# Nanobody variants against a putative pterin-4-alpha-carbinolamine dehydratase

Target, a putative pterin-4-alpha-carbinolamine dehydratase: MDLIHKTCKACEGGTPPLLEREVLEYMKELPEEWQVLDGKKLVKEFLFKDFLRAMAFVDMVADVAESEGHHPDIHIHYNKVQIELMTHAIGGLSENDFIVAAKIGQIQGGLMK

Starting nanobody, numbered sequentially rather than by an antibody scheme: QVQLVESGGGLVQPGGSLRLSCAASGFTISDYFLTWVRQAPGKGPEWIADIDKDGDTDRDDSTKGRFTISRDNAKNTLYLQMTSLKPEDTALYYCTALLLDEAEGKLLESYRGPGTQVTVSS

Here is the predicted structure of the unmutated complex.
Amino acid sequence: MDLIHKTCKACEGGTPPLLEREVLEYMKELPEEWQVLDGKKLVKEFLFKDFLRAMAFVDMVADVAESEGHHPDIHIHYNKVQIELMTHAIGGLSENDFIVAAKIGQIQGGLMK
Amino acid sequence: QVQLVESGGGLVQPGGSLRLSCAASGFTISDYFLTWVRQAPGKGPEWIADIDKDGDTDRDDSTKGRFTISRDNAKNTLYLQMTSLKPEDTALYYCTALLLDEAEGKLLESYRGPGTQVTVSS
């Protein structure tokens, strides 16, 4: 599965959330430290050397979210940014959550220390 | 009127070098946090390097020292020197400029350019 080359699709009504087995397969494609909470949220915390770099990261996350039409919850605590992804329309996780997570993972580079 | 315009991209063979320029108008780059970002088709943006108002730089380990960010405040221009280019470096490269109020933790201004295409043939 090559998540970073996929694009998000709108979730139509009646689309079921990913099954636990499917979630585990998608998790293999993500960098370390992504976690699934309650089977419904995909979460990762990013640590930066200062607030300036945390905000630069958030700005780029916004670009990914707007480009994909799929938006995370973003929690900013000085040099820490927690990203939370879920698909509210289906009450759980979809492939879109993993696509956005993978693309967010590409941002980090030297912004983190 | 604020503008960032990148140039210097093009088609280059593996192992080649390019210097990208990001010319700013409407603001003075010396006061800004400046970055180079690249984005390949269908992929997320990838931070490459940054330089702050004090001239301190950081760069991504994935380029393994092949890319160097610099600026010329007199020309109001940011640069990215790229060497030992590889096919995986193929992307749209663009610059960003952020103005932060560090005392208050505020993002005051955010600008980005349209980008310049770099294509490294395999």
């Amino acid at each position: 599965m090559d998540l970073i080359h996929k694009t998000c699709k709108a979730c139509e009504g009646g689309t079921p959330p990913l099954l636990e087995r499917e979630v585990l397969e998608y998790m293999k494609e993500l960098p370390e430290e992504w976690q699934v909470l309650d089977g419904k949220k995909l979460v990762k915390e990013f640590l930066f050397k200062d607030f300036l770099r945390a905000m630069a990261f958030v700005d780029m996350v916004a670009d990914v979210a707007e480009s994909e039409g799929h938006h995370p919850d973003i929690h900013i605590h000085y040099n820490k940014v927690q990203i939370e992804l879920m698909t509210h329309a289906i009450g759980g996780l979809s492939e879109n959550d993993f696509i956005v997570a993978a693309k967010i993972g590409q941002i980090q580079g030297g912004l983190m220390k | 009127q604020v503008q960032l315009v990148e140039s210097g991209g093009g088609l280059v063979q593996p192992g080649g070098s390019l210097r990208l320029s990001c010319a700013a108008s409407g603001f003075t780059i010396s006061d800004y946090f400046l970055t180079w970002v690249r984005q390949a088709p269908g992929k997320g943006p990838e931070w490459i390097a940054d330089i702050d108002k004090d001239g301190d730089t950081d760069r991504d380990d994935s380029t393994k020292g092949r890319f160097t960010i610099s600026r010329d405040n007199a020309k109001n221009t940011l640069y990215l020197q790229m060497t030992s280019l590889k096919p995986e470096d193929t992307a749209l490269y663009y610059c960003t400029a952020l103005l932060l109020d560090e005392a208050e933790g505020k993002l005051l201004e955010s600008y980005r350019g349209p980008g310049t295409q770099v294509t490294v043939s395999s």

Every effect described here rests on a computed assessment of a predicted interface, so neither structures nor outcomes are measured.

## Trial 1: D58Y/T96K

Q: What happens with tyrosine at position 58 in the binder's CDR2 and lysine at 96 in CDR3?

A: Predicted affinity rises sharply, and this variant becomes the incumbent, the design on which further swaps are made. The starting nanobody cannot be placed reliably on the target. Now Tyr58 rests against target Arg53, while Lys96 forms salt bridges with Asp59 and Asp63 on a target helix. A positive charge plausibly suits that acidic patch, though this trial cannot divide the credit.

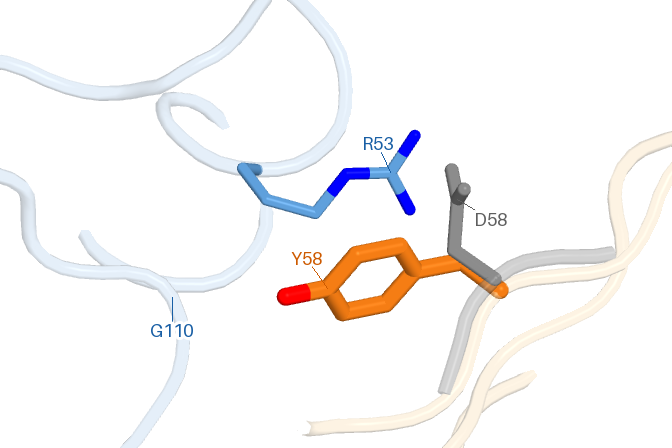
D58Y near target Arg53 and Gly110, overlaid on the new pose, with the old side chain gray, the new one orange and target residues blue. The close-ups each come from a single predicted structure, whose polar contacts are dashed; a bond that most other predictions lack is treated as absent in the text.

## Trial 2: L100F

Q: How does phenylalanine compare with leucine at CDR3 position 100?

A: The variant is predicted to bind more weakly, so Leu100 stays. Leucine contacts target Met55, and phenylalanine reaches Leu52 as well, but binder Leu98 and Leu107 lose touch with target Asp59. The bulkier ring may displace its neighbours.

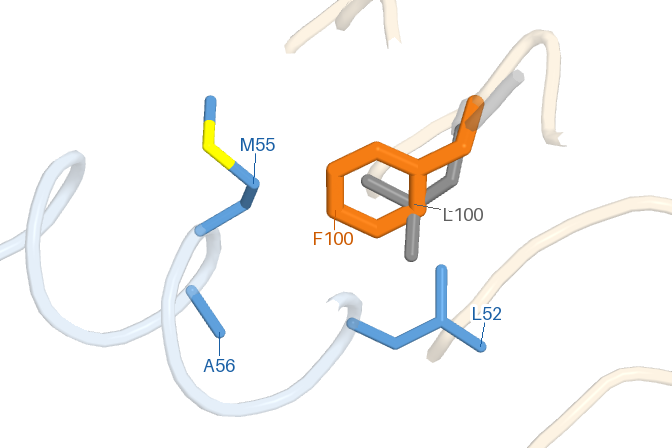
L100F near target Leu52, Met55 and Ala56, overlaid on the new pose.

## Trial 3: Y58N/L98F

Q: What if binder Tyr58 becomes asparagine and CDR3 Leu98 becomes phenylalanine?

A: Predicted affinity falls steeply, and neither swap is kept. Asn58 only grazes target Arg53, where tyrosine packed. Phe98 adds target Ala56 to leucine's contact with Asp59, but the binder framework loses its backbone hydrogen bonds to target Gln108. Either swap could be responsible.

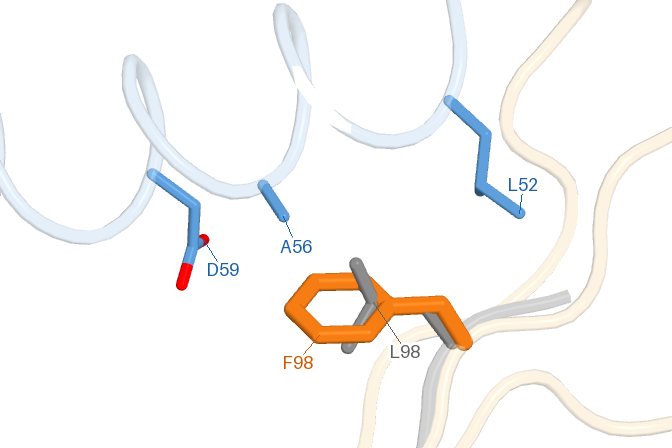
L98F near target Leu52, Ala56 and Asp59, overlaid on the new pose.

## Trial 4: F33L/S110R

Q: What comes of leucine at CDR1 position 33 with arginine at CDR3 position 110?

A: Predicted affinity is essentially unchanged, and the incumbent stands. Leu33 keeps phenylalanine's contact with target Leu52 and adds Arg53. Arg110 replaces serine's hydrogen bond to target Asp59 with a salt bridge. Both swaps may be tolerated, or their effects may cancel.

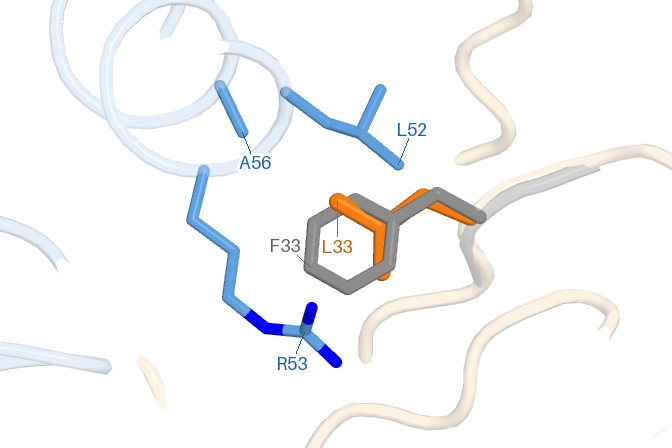
F33L near target Leu52, Arg53 and Ala56, overlaid on the new pose.

## Trial 5: E102D/S110N

Q: How does CDR3 respond to aspartate at 102 and asparagine at 110?

A: The pair is predicted to bind much more weakly and is dropped. Glu102 lies against target Phe51, whereas the shorter Asp102 finds no lasting partner. Asn110, like serine, hydrogen-bonds to target Asp59, but the framework's bonds to target Gln108 disappear. Lost reach at 102 may contribute, although neither swap is tested alone.

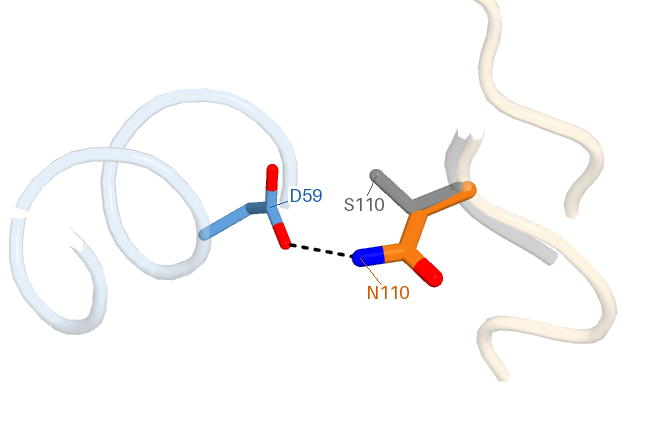
S110N beside target Asp59, overlaid on the new pose.

## Trial 6: F33R

Q: What does arginine do in place of binder Phe33?

A: Predicted affinity falls sharply, so Phe33 remains. Both side chains touch target Leu52, but arginine brings a charge to a hydrophobic spot beside the target's positive Arg53, probably a poor chemical match.

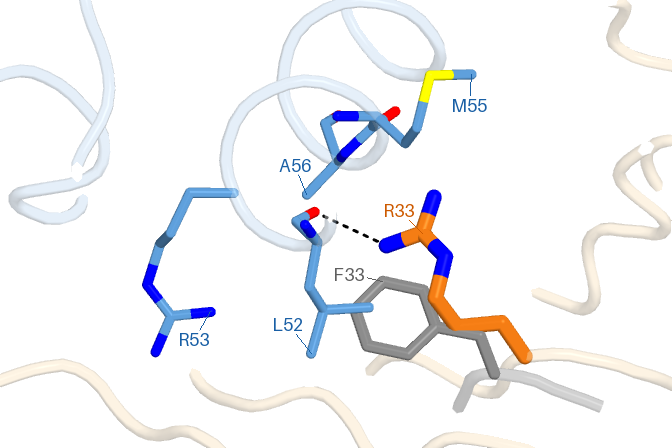
F33R among target Leu52, Arg53, Met55 and Ala56.

## Trial 7: D50Y

Q: What follows when Asp50 in CDR2 becomes tyrosine?

A: The design is predicted to bind far more weakly and is set aside. Tyr50 lies against target Leu52 and Arg53 and hydrogen-bonds to the latter, but aspartate's salt bridge to that arginine is gone. The added packing apparently cannot replace the charge pairing.

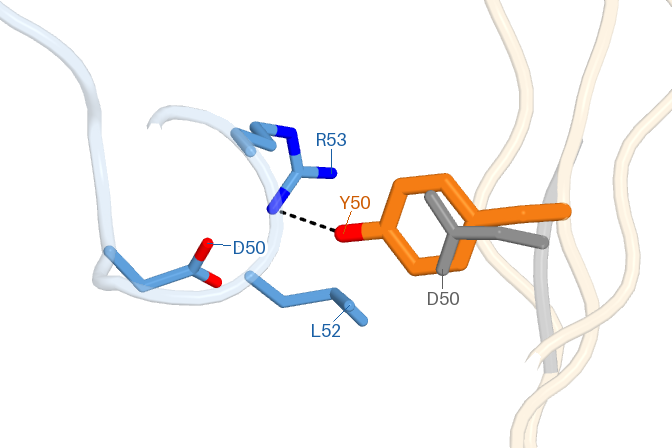
Binder swap D50Y near the target's own Asp50, Leu52 and Arg53.

## Trial 8: L98Y

Q: How does tyrosine fare at CDR3 position 98?

A: Predicted affinity falls a long way, and Leu98 is retained. Leucine sits against target Asp59, while the tyrosine variant has no dependable pose from which to read contacts. A large ring may crowd the helix, which would also fit the paired trial containing Phe98.

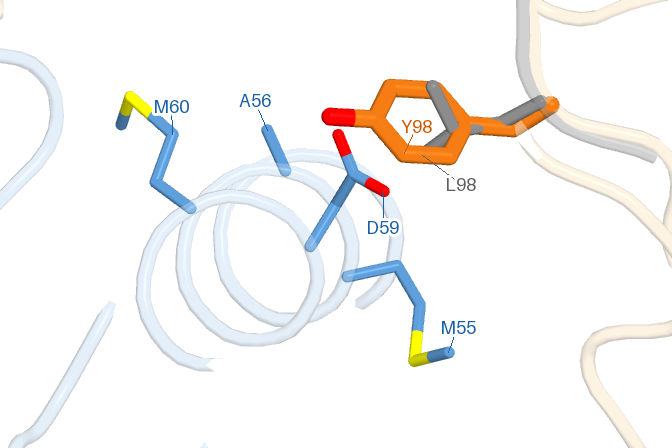
L98Y near target Met55, Ala56, Asp59 and Met60, overlaid on the earlier pose.

## Trial 9: G105L

Q: What is the effect of replacing CDR3 Gly105 with leucine?

A: The variant is predicted to bind more tightly and becomes the incumbent. Glycine merely brushes target Phe51 and Ile76, whereas leucine settles against Phe51 and Tyr78. Its side chain probably covers aromatic surface that glycine leaves open. In the binder framework, Trp47 gains contact with target Leu111, and Asp60 with target Gly109.

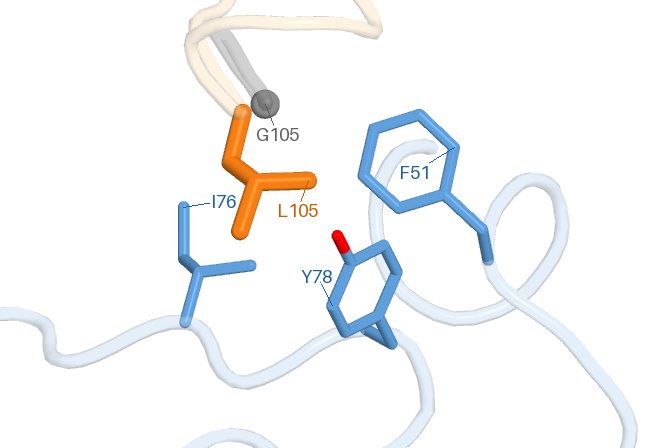
G105L beside target Phe51, Ile76 and Tyr78.

## Trial 10: F33G

Q: What if binder Phe33 becomes glycine?

A: Predicted affinity falls, and the incumbent holds. Glycine scarcely reaches target Leu52, which the ring covered. Binder Leu100 picks up a contact there, but this seems not to make up for the missing hydrophobic side chain.

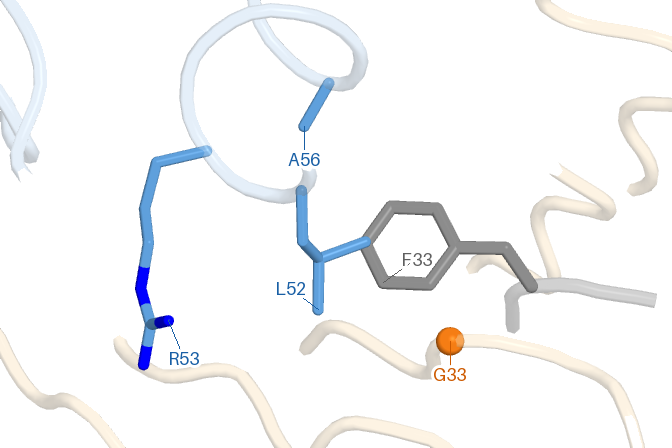
F33G beside target Leu52, Arg53 and Ala56.

## Trial 11: Y58D/K96T

Q: With Leu105 in place, what happens when binder positions 58 and 96 return to their starting residues?

A: Predicted affinity falls steeply, so Tyr58 and Lys96 stay. Asp58 exchanges tyrosine's packing for salt bridges with target Lys49 and Arg53. Thr96 makes no stable contact, giving up the bridges to target Asp59 and Asp63, and the framework's bonds to target Gln108 also go. The new charge pairs apparently do not offset these losses.

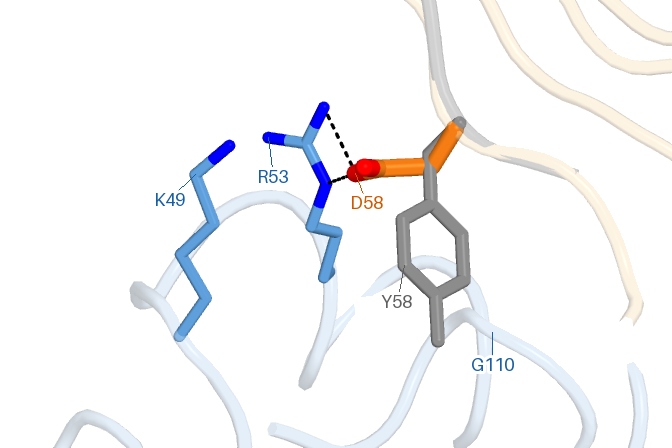
Y58D near target Lys49, Arg53 and Gly110, overlaid on the new pose.

## Trial 12: K106F

Q: How does phenylalanine compare with lysine at CDR3 position 106?

A: This variant is predicted to bind much more weakly and is not kept. Lysine only skims target Met55, and phenylalanine only skims Phe51, so local contacts do not explain the result. Farther away, the framework loses its bonds to target Gln108.

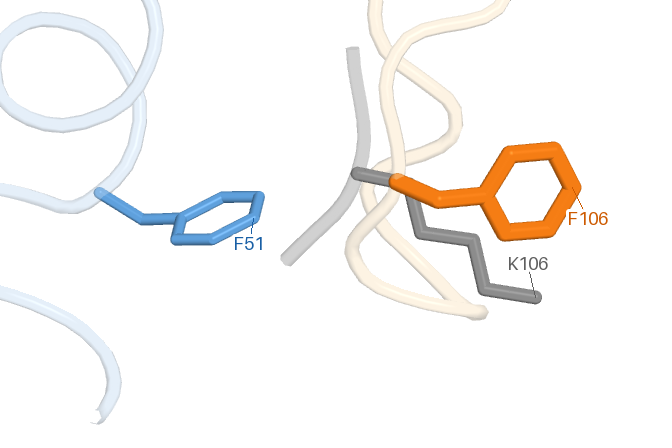
K106F near target Phe51, overlaid on the new pose.

## Trial 13: F33Y/D50Y

Q: What do tyrosines at both binder positions 33 and 50 do?

A: Predicted affinity falls sharply, leaving the incumbent in place. Tyr33 contacts target Leu52 as phenylalanine does, and Tyr50 joins it there while giving up the salt bridge to target Arg53. D50Y is costly alone, so this says little about Tyr33.

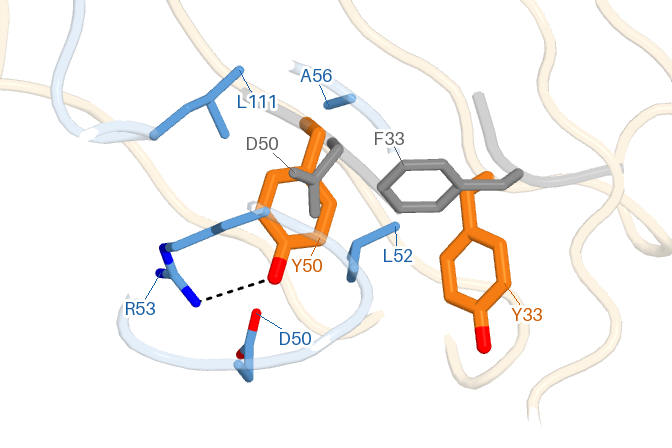
Binder swaps F33Y/D50Y near target Asp50, Leu52, Arg53, Ala56 and Leu111.

## Trial 14: E102Y

Q: What happens when CDR3 Glu102 becomes tyrosine?

A: Predicted affinity rises, making this the incumbent. Tyr102 keeps glutamate's contact with target Phe51 and extends to Leu52, while framework Val37 now meets target Met60. An aromatic ring probably suits the nonpolar Phe51 and Leu52 better than a carboxylate does.

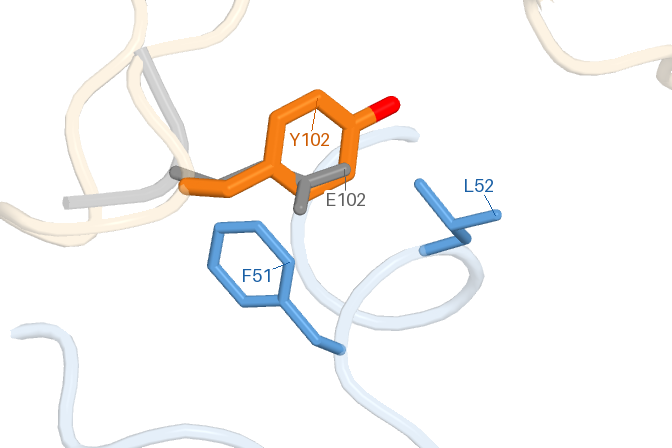
E102Y beside target Phe51 and Leu52.

## Trial 15: K96Q

Q: How does glutamine fare in place of binder Lys96?

A: The design is predicted to bind far more weakly, and lysine stays. Glutamine is long and polar but cannot form lysine's salt bridges to target Asp59 and Asp63, and the binder's placement becomes uncertain. This lone swap suggests that the positive charge anchors the interface, consistent with the Thr96 designs.

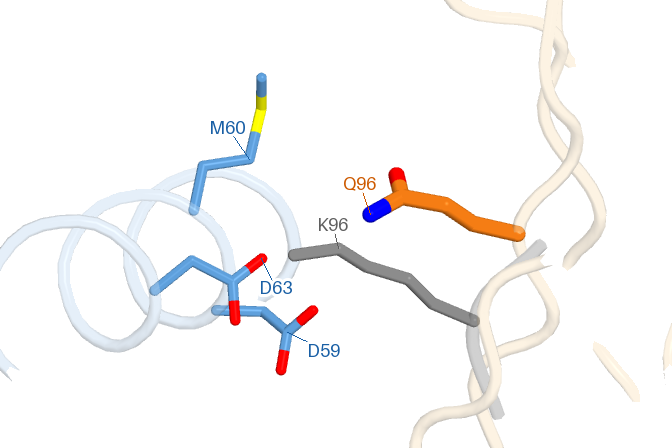
K96Q near target Asp59, Met60 and Asp63.

## Trial 16: D50A

Q: What does alanine do at binder position 50?

A: Predicted affinity falls, so Asp50 is kept. Alanine loses the salt bridge to target Arg53 and makes no consistent contact of its own. With both small and large neutral replacements faring worse, the negative charge is probably what matters.

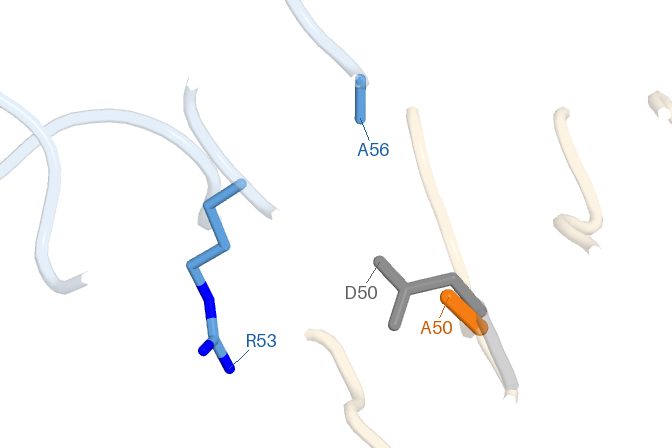
D50A near target Arg53 and Ala56.

## Trial 17: L100V/Y102P

Q: What comes of valine at 100 and proline at 102 in CDR3?

A: The pair is predicted to bind more weakly, and the incumbent remains. Val100 touches target Phe51 and Leu52 instead of Met55, while Pro102 loses tyrosine's hold on that patch. Binder Tyr58 also parts from target Lys49 and Arg53. Lost packing or a loop reshaped by proline could be the cause.

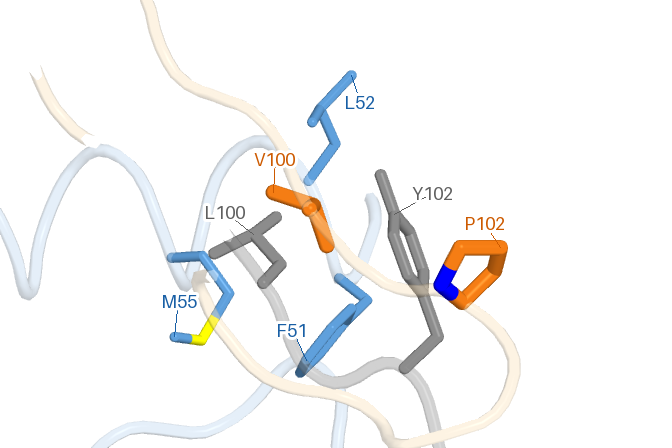
L100V/Y102P near target Phe51, Leu52 and Met55.

## Trial 18: L100E

Q: What if binder Leu100 becomes glutamate?

A: Predicted affinity falls steeply, and the swap is discarded. Glu100 contacts target Leu52 rather than Met55, the nanobody moves on the target, and its backbone bonds to target Gln108 break. A charge is probably costly on this hydrophobic surface.

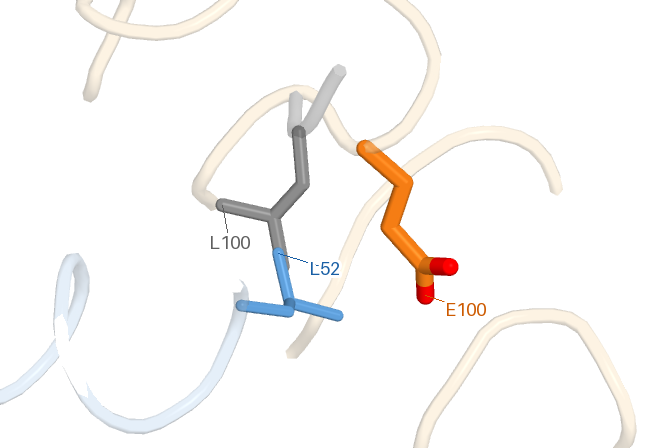
L100E beside target Leu52, overlaid on the new pose.

## Trial 19: L98N/S110R

Q: How does CDR3 respond to asparagine at 98 with arginine at 110?

A: The variant is predicted to bind more weakly and is not carried forward. Asn98 hydrogen-bonds to target Asp59, where leucine packed, and Arg110 goes beyond serine's hydrogen bond to form salt bridges with target Asp59 and Asp63. However, the binder repositions and loses its backbone bonds to target Gln108, which may outweigh the added polar contacts.

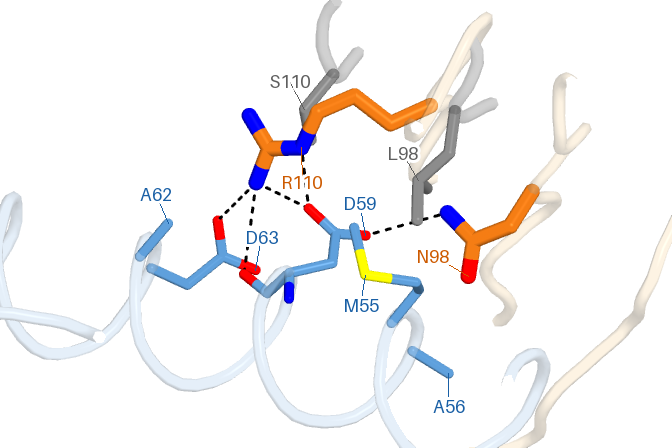
L98N/S110R near target Met55, Ala56, Asp59, Ala62 and Asp63.

## The final design: D58Y/T96K/E102Y/G105L

The best design of the series is that of trial 14. Its interface is modelled with confidence, and it is predicted to bind far more tightly than the start.

Final sequence: QVQLVESGGGLVQPGGSLRLSCAASGFTISDYFLTWVRQAPGKGPEWIADIDKDGDTYRDDSTKGRFTISRDNAKNTLYLQMTSLKPEDTALYYCKALLLDYAELKLLESYRGPGTQVTVSS

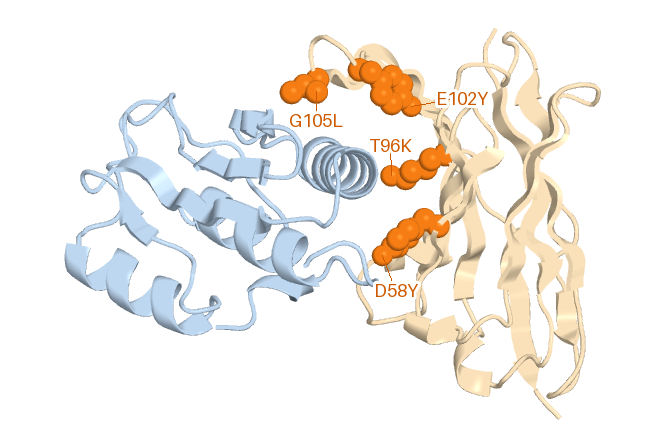
The final complex, with the target pale blue, the binder pale orange and the side chains that differ from the start as orange spheres.

## What this target wants from a binder

The predictions favor complementary charges along the target's helix: lysine at binder position 96 facing target Asp59 and Asp63, and aspartate at binder position 50 facing target Arg53. Around them, binder Tyr58 lies against target Lys49 and Arg53, Ser110 hydrogen-bonds to target Asp59, and framework Arg112 pairs with target Asp63.

They also favor covering target Phe51, Leu52, Met55 and Tyr78 with hydrophobic or aromatic side chains, supplied here by binder Phe33, Leu100, Tyr102 and Leu105. The framework takes part too, as Val37, Pro45 and Trp47 gather around target Met60, and the backbones of Pro45 and Trp47 bond to target Gln108.

The predictions disfavor neutralizing binder position 50 or 96, putting arginine or glycine at 33 or glutamate at 100, and introducing aromatic rings at 98, 100 or 106. Extra contacts alone do not ensure higher predicted affinity, since many variants that gain some also lose the backbone pairing with target Gln108 and fare worse.